The nanobody covered a surface of a PIN domain-containing protein formed largely by two loops and the helices beside them, where lysines lay among proline, phenylalanine and other uncharged residues. All structures and binding effects described here were computed, and none of the binders was made or assayed. Numbering runs sequentially along each chain, without an antibody scheme.

Target: MDNRVFLDTNYFIDAIHRKPEKNILEALIGYAAYVSPISVPIYCYLFKIEVPNDNLSIQIEKFRFVDLTREILEKAVSGPTKDLEDNIQLHSAAEAECDYFLTNDEELLKMKFFGKTKIASKLSDNYS

Starting nanobody: EVQLVESGGGLVQAGGSLRLSCVASGILSEDDQFAWYRQPPGNERDWVATIAEGGYNIADSVKGRFTVSRDNAKNTLYLQMNSLEPEDTATYYCWDNEEAIWGQGTLVTVSS

Co-folded model of the target and the binder:
């Protein structure tokens, strides 16, 4: 069974733009990497990325996207956190049955799990 | 439609114990995932425990004092709280992860 990994928006940005030296994409080899479609417009807004953009097109092809459905939005509005964007991403990871949710957000890391999805900052030390 | 109802809260002295119940109504999946959260007065809602198929996890702040369990025959989740401290004073909520719904909450007050 393939290990499925969901990246939050900041982790996604770090993978493709902000921190390429961390070799995040290399560490994801052998995993199915998932993101929310909402991460792309957030990235473009924050970094003033204009479209059309060939490099962006190439980067997003490296990931699987979890469709942002009305069902996910309705769940995200309900919780469990106060941050709608975080909730969208958590429920998206659950919908895609991801084994891991990668983030550096300390409040999310304190939750340890969202359902069966493990919330972690790294992949390599999470097997038991 | 799934509804969650918490009960078992109340006033207890420090060092005491309480058992909270969350009764789920409606049609539930066996692999549905539930959690307990708590909201101390004037603070944000904090995760306490999760129970799902195959296991459970407890927040570090209450590990060793709280345990979580599920009785599928009664569609009821339990939070056993031992060695209660005043910092455990909060409204305790049940959360159904897949349905994305909250219960109404049950208040726990721990006096010193």
């Amino acid at each position: 069974m393939d290990n499925r990994v969901f990246l939050d928006t900041n982790y996604f940005i770090d993978a493709i733009h902000r921190k390429p030296e961390k070799n995040i994409l290399e560490a994801l080899i052998g995993y199915a990497a998932y993101v929310s479609p909402i991460s792309v417009p957030i990235y473009c807004y924050l970094f003033k990325i204009e479209v059309p953009n060939d490099n962006l097109s190439i980067q997003i092809e490296k990931f699987r996207f979890v469709d942002l459905t009305r069902e996910i939005l309705e769940k995200a509005v309900s919780g469990p956190t106060k941050d709608l964007e975080d909730n969208i991403q958590l429920h998206s990871a659950a919908e895609a049955e991801c084994d891991y949710f990668l983030t550096n957000d300390e409040e999310l890391l304190k939750m340890k799990f969202f359902g069966k999805t493990k919330i972690a900052s790294k992949l390599s030390d999470n097997y038991s | 439609e799934v509804q969650l109802v918490e009960s078992g809260g109340g006033l207890v002295q420090a060092g005491g114990s309480l058992r909270l119940s969350c009764v789920a109504s409606g049609i539930l999946s066996e692999d549905d995932q539930f959690a307990w959260y708590r909201q101390p007065p004037g603070n944000e809602r904090d995760w306490v425990a999760t129970i799902a198929e195959g296991g459970y996890n407890i927040a570090d702040s209450v590990k060793g004092r709280f345990t979580v369990s599920r009785d599928n025959a009664k569609n009821t989740l339990y939070l056993q709280m031992n060695s209660l401290e005043p910092e455990d004073t909060a409204t305790y909520y049940c959360w159904d992860n897949e349905e994305a719904i909250w219960g109404q909450g049950t208040l726990v007050t721990v006096s010193s």

The starting nanobody served as the first working design. Its Tyr37, Trp95 and Trp102 gathered around target Pro80, while its Trp47 lay against Met111 and Lys112. Binder Glu44 and Asp60 formed salt bridges with target Lys82 and Lys112, respectively. All substitutions below were in the binder, and each mutant was compared with the working design from which it was made.

Put simply, Asn57→Gln/Ile58→Met/Ala100→Leu was predicted to make the nanobody bind far less tightly. In CDR2, Asn57 had rested on target Phe113 and Ile58 had lacked a stable partner. Ala100, in CDR3, had lain against target Lys75 and hydrogen-bonded to Ser78 through its own backbone. The mutant could not be placed reliably, and no single substitution could be blamed.

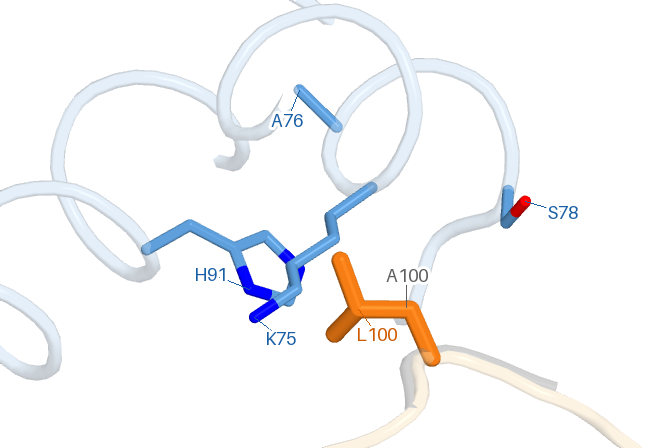
Ala100→Leu overlaid on the earlier pose near target Lys75, Ser78 and His91, with the old side chain gray, the new one orange and target residues blue. Only one of the repeated predictions is pictured each time, with dashes for its possible hydrogen bonds; the discussion ignores those that don't recur across predictions.

For the Ala100→Thr mutant, modelled binding was much worse. No dependable binding mode emerged to replace alanine's contacts with target Lys75 and Ser78. Threonine branches close to the backbone and may have been too bulky for this site.

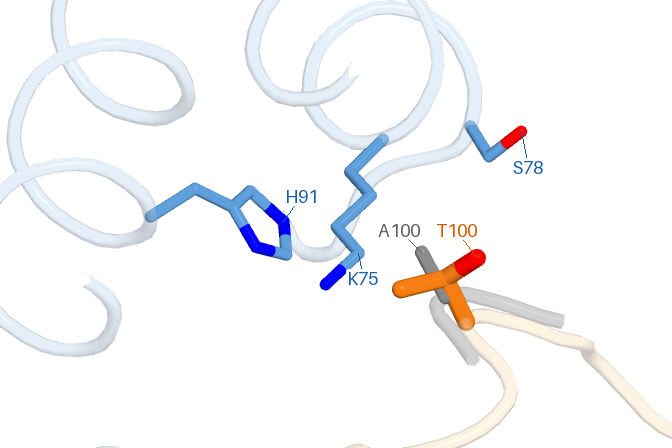
Ala100→Thr beside target Lys75, Ser78 and His91.

Asp31→Asn/Asn97→Lys/Glu98→Ala was a probable large impairment. Asp31, in CDR1, had only grazed target Lys116, whereas in CDR3 Asn97 had contacted Phe114 and the Glu98 backbone had bonded to Lys75. The mutant's position was uncertain. Removing two acids and adding a lysine may have been unfavorable against a lysine-rich surface.

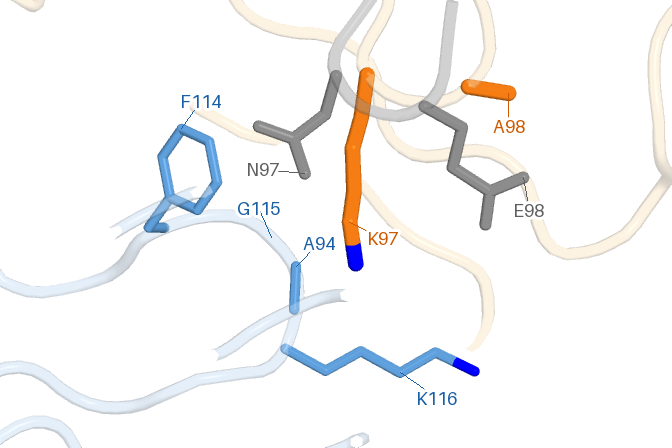
Asn97→Lys/Glu98→Ala overlaid on the earlier pose near target Phe114, Gly115 and Lys116.

With Ile58→Ser/Trp95→Asp/Glu98→Asp, predicted binding deteriorated sharply, and no reliable complex was obtained. Trp95, in CDR3, had spread across target Ser78, Gly79, Pro80 and His91, an area that a small, charged aspartate could hardly cover. This was a plausible cause, although it was not separated from the other substitutions.

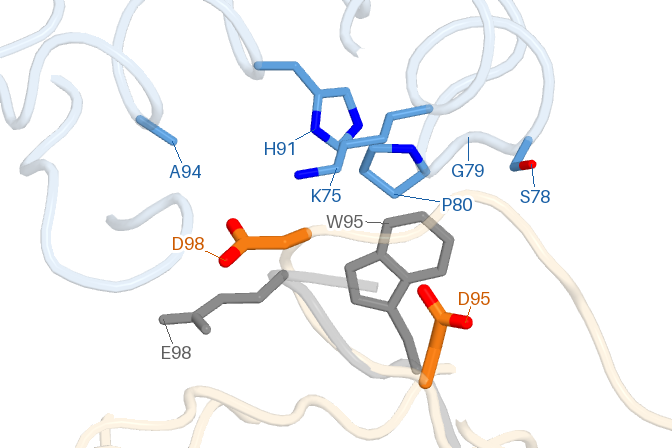
Trp95→Asp/Glu98→Asp overlaid on the earlier pose near target Lys75, Ser78, Pro80 and His91.

Gly55→Glu was predicted to make the nanobody bind far more tightly. Neither residue at this CDR2 position held a steady contact, although nearby binder Glu53 now reached target Lys116. Added negative charge may have suited the local lysines, but the contacts did not explain the size of the gain. This mutant became the working design.

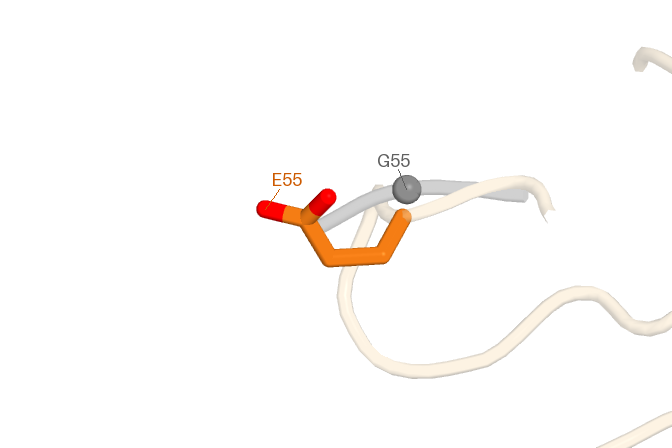
Gly55→Glu, with no target residue close enough to be drawn.

For the Trp95→Val/Asn97→Gly/Ala100→Val mutant, the computed interface bound much worse. The nanobody adopted a different pose, in which the substituted residues merely brushed target Phe113 or Gly115. The tryptophan's broad contact around Pro80 and alanine's hold on Lys75 and Ser78 were both gone, so the loss could not be assigned to one position.

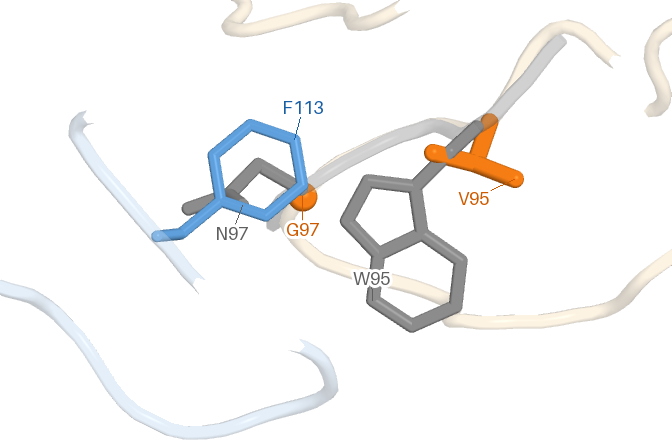
Trp95→Val/Asn97→Gly near target Phe113, with the previous binder overlaid on the new pose.

Ala100→Gly was a probable severe impairment. Glycine kept the backbone hydrogen bond to target Ser78 but lost the contact with Lys75. Together with the threonine result, this suggested a close fit in which a methyl group was useful and a larger side chain was not accommodated.

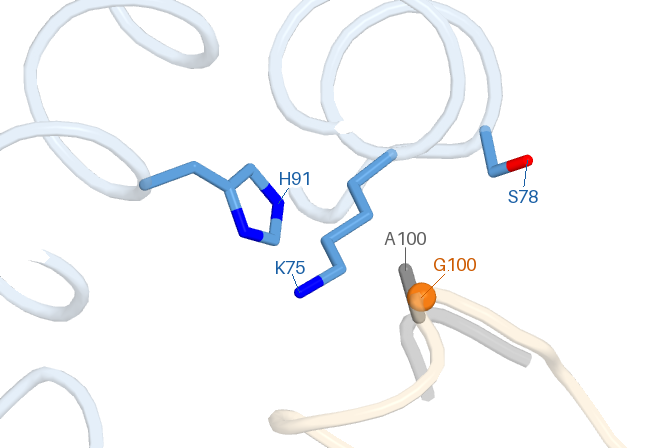
Ala100→Gly beside target Lys75, Ser78 and His91.

With Asp31→Val/Asn57→Gly/Ile58→Val, predicted binding improved. Position 31 had no steady partner before or after, and Gly57 retained only a light touch on target Phe113. Val58, however, formed a backbone hydrogen bond to target Lys112, which Ile58 had only skimmed, and binder Glu55 gained a salt bridge with Lys118. Smaller side chains may have let CDR2 settle differently, though no substitution could be credited alone. All three were carried into the working design alongside Glu55.

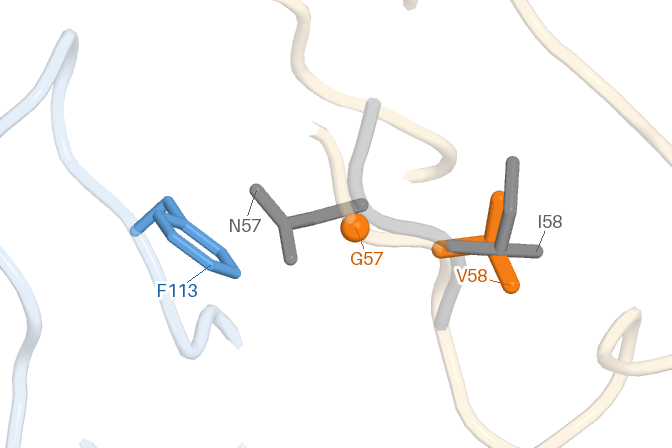
Asn57→Gly/Ile58→Val near target Phe113.

Asp32→Ser/Ala52→Arg/Asn97→Asp was expected to make the nanobody bind less tightly. Position 32 remained without a steady contact, and Asp97 kept asparagine's contacts with target Phe114 and Gly115. In CDR2, where Ala52 had rested against target Lys116, arginine bonded to that residue's backbone and leaned on Phe113. Binder Gln33 lost its hold on Lys116, and Glu55 met Phe113 but lost its salt bridge with Lys118.

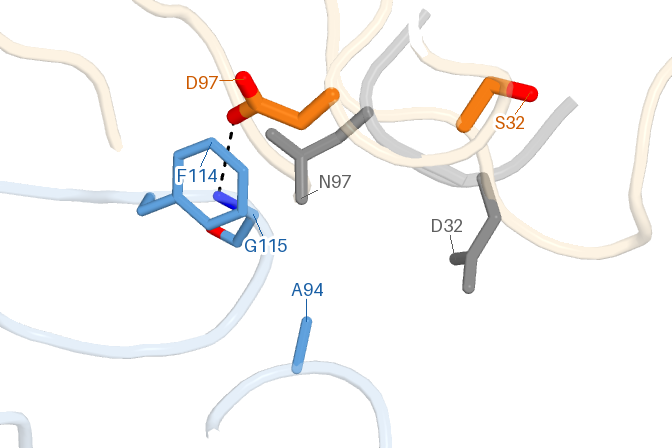
Asn97→Asp/Asp32→Ser, with target Ala94, Phe114 and Gly115.

For the mutant carrying only Ala52→Arg, modelled binding was also worse. Arginine again reached target Phe113 and the Lys116 backbone, and binder Asp32 gained a contact with Lys116. However, Gln33, in CDR1, lost its contacts with Gly115 and Lys116, including its hydrogen bond. The long side chain appeared to displace a more useful neighbor.

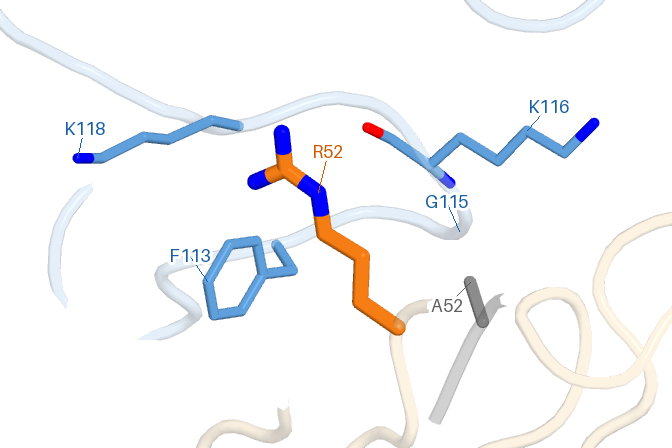
Ala52→Arg among target Phe113, Gly115, Lys116 and Lys118.

Asn97→Asp alone was a probable large impairment. Its own contacts, including a hydrogen bond to the target Gly115 backbone, persisted, but the Gln33 bond to Lys116 and the Glu55 salt bridge with Lys118 disappeared. A charge in place of the neutral amide may have shifted the binder along this loop. The contacts did not explain why the triple mutant containing this substitution had suffered less.

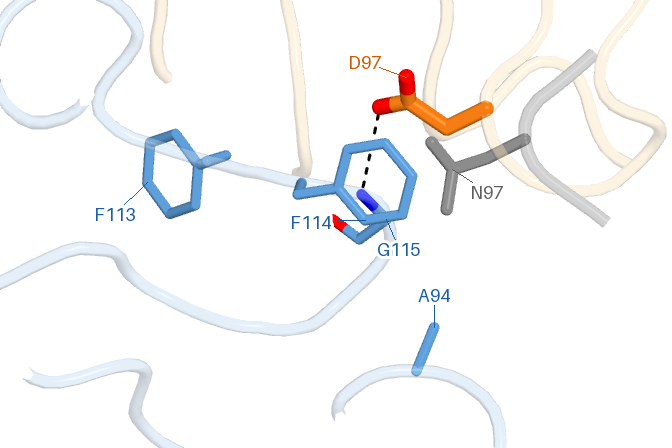
Asn97→Asp beside target Phe113, Phe114 and Gly115.

With Ala52→Glu, predicted binding fell steeply. Glutamate lay against target Phe113 instead of Lys116, and binder Gln33 again lost Gly115 and Lys116. Because side chains of opposite charge caused the same disruption, size was the likelier problem at position 52.

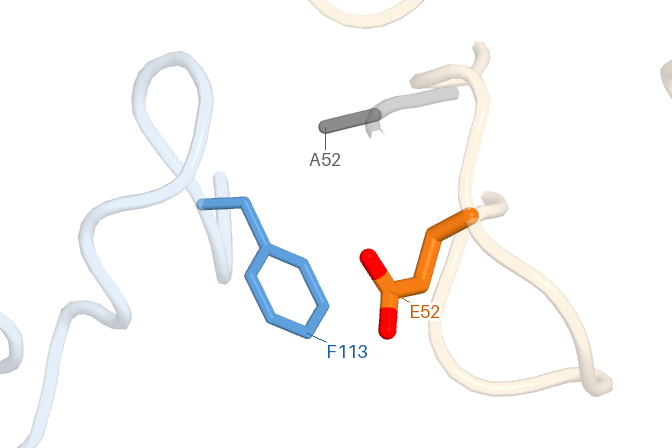
Ala52→Glu near target Phe113, with the previous binder overlaid on the new pose.

Asp32→Ser was predicted to leave the nanobody binding about as tightly as before. Neither side chain engaged the target steadily, consistent with a tolerant CDR1 position. The working design kept Asp32.

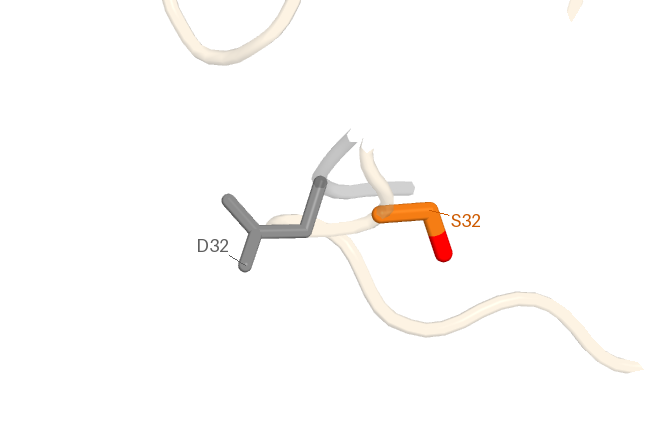
Asp32→Ser, with no target residue near enough to be shown.

For the Val58→Pro/Glu98→Asn/Ala100→Pro mutant, computed binding was far worse, and its placement was unresolved. The backbones of Val58 and Glu98 had bonded to target Lys112 and Lys75, respectively, and Ala100 had lain against Lys75. Proline restricts the backbone and lacks an amide hydrogen, so it may have distorted either loop.

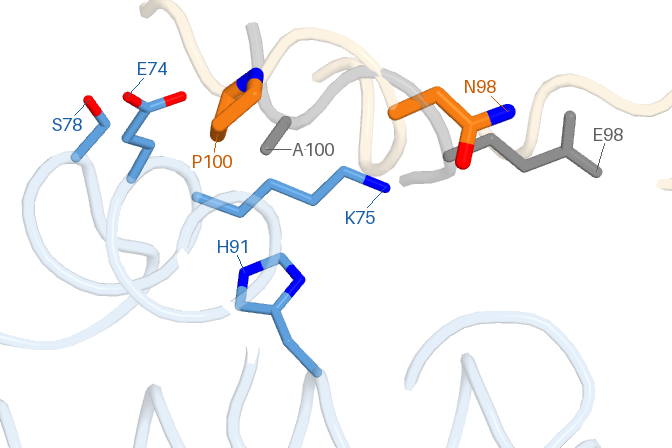
Ala100→Pro/Glu98→Asn near target Glu74, Lys75, Ser78 and His91.

Gln33→Lys/Trp95→Thr/Ala100→Gln was a probable major impairment, with no trustworthy model of the complex. It put a positive charge where Gln33 had bonded to target Lys116, removed the aromatic surface over Pro80 and enlarged the small residue beside Lys75. Any of these could have contributed.

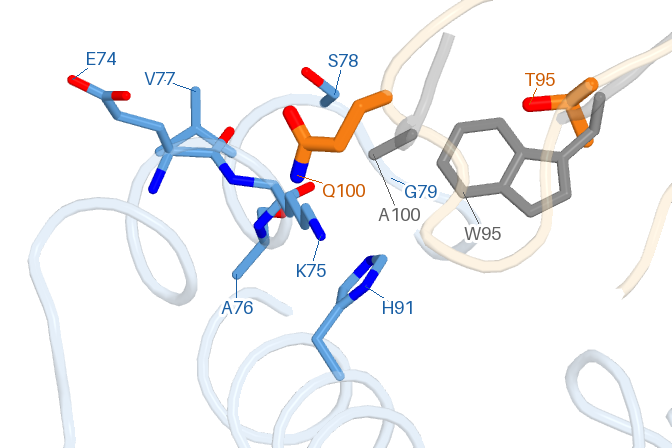
Trp95→Thr/Ala100→Gln overlaid on the earlier pose near target Lys75, Ser78, Gly79 and His91.

With Gln33→Phe/Tyr56→Phe/Gly57→Ile, predicted binding deteriorated greatly. Phe33 still lay against target Gly115 and Lys116 but could not supply glutamine's hydrogen bond. Phe56 lost tyrosine's faint contact with target Phe113, while Ile57 pressed against Lys112 and Phe113. Binder Ala52 moved from Lys116 to Phe113, Trp47 lost Lys112, and Thr50 lost Phe113. The added hydrophobic contact apparently did not offset these losses.

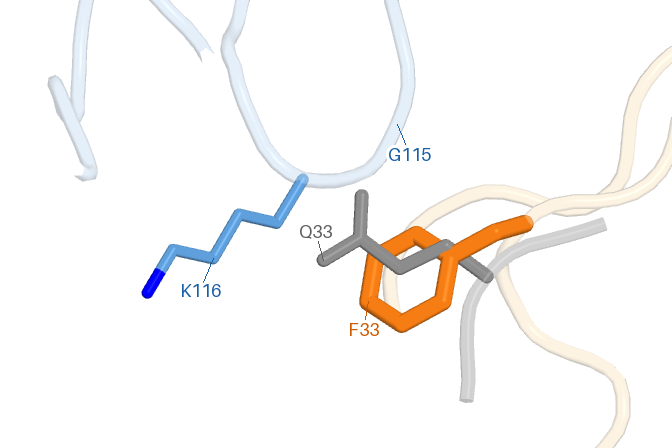
Gln33→Phe beside target Gly115 and Lys116.

The best design overall carried Asp31→Val/Gly55→Glu/Asn57→Gly/Ile58→Val. It had a confidently modelled interface and was predicted to bind far better than the starting nanobody.

Final nanobody: EVQLVESGGGLVQAGGSLRLSCVASGILSEVDQFAWYRQPPGNERDWVATIAEGEYGVADSVKGRFTVSRDNAKNTLYLQMNSLEPEDTATYYCWDNEEAIWGQGTLVTVSS

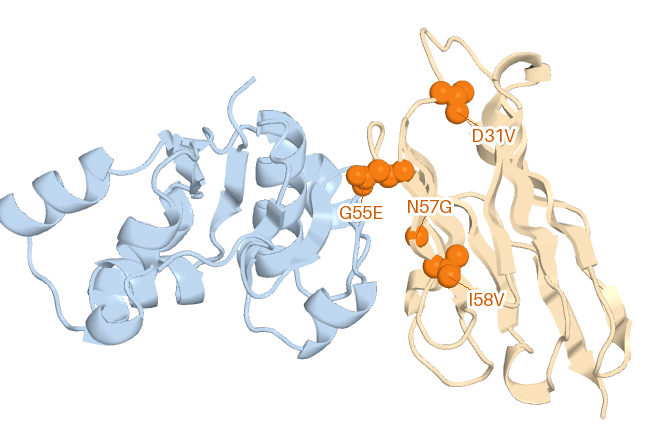
The final complex, with the target pale blue, the binder pale orange and side chains that differ from the start as orange spheres.

Overall, the predictions favored aromatic cover of the target's Pro80 region by binder Tyr37, Trp95 and Trp102, although Trp95 was only ever replaced in combination and the other two were never varied. Along the target's Met111 to Lys116 stretch, they favored binder Trp47 and Thr50 against Phe113, a Val58 backbone bond to Lys112, and neutral amides at positions 33 and 97 bonding to the backbones of Lys116 and Gly115. Acids at binder positions 44, 55 and 60 paired with target Lys82, Lys118 and Lys112, and the Glu98 backbone held Lys75.

Alanine was preferred at binder positions 52 and 100, and the favored design combined Gly57 with Val58. The changes to avoid were bulk at 52 or 100, glycine at 100 and, probably, loss of Trp95 or of the Gln33 hydrogen bond. Despite the target's many lysines, negative charge was not favored everywhere, since it improved predicted binding at position 55 but impaired it at 52 and 97.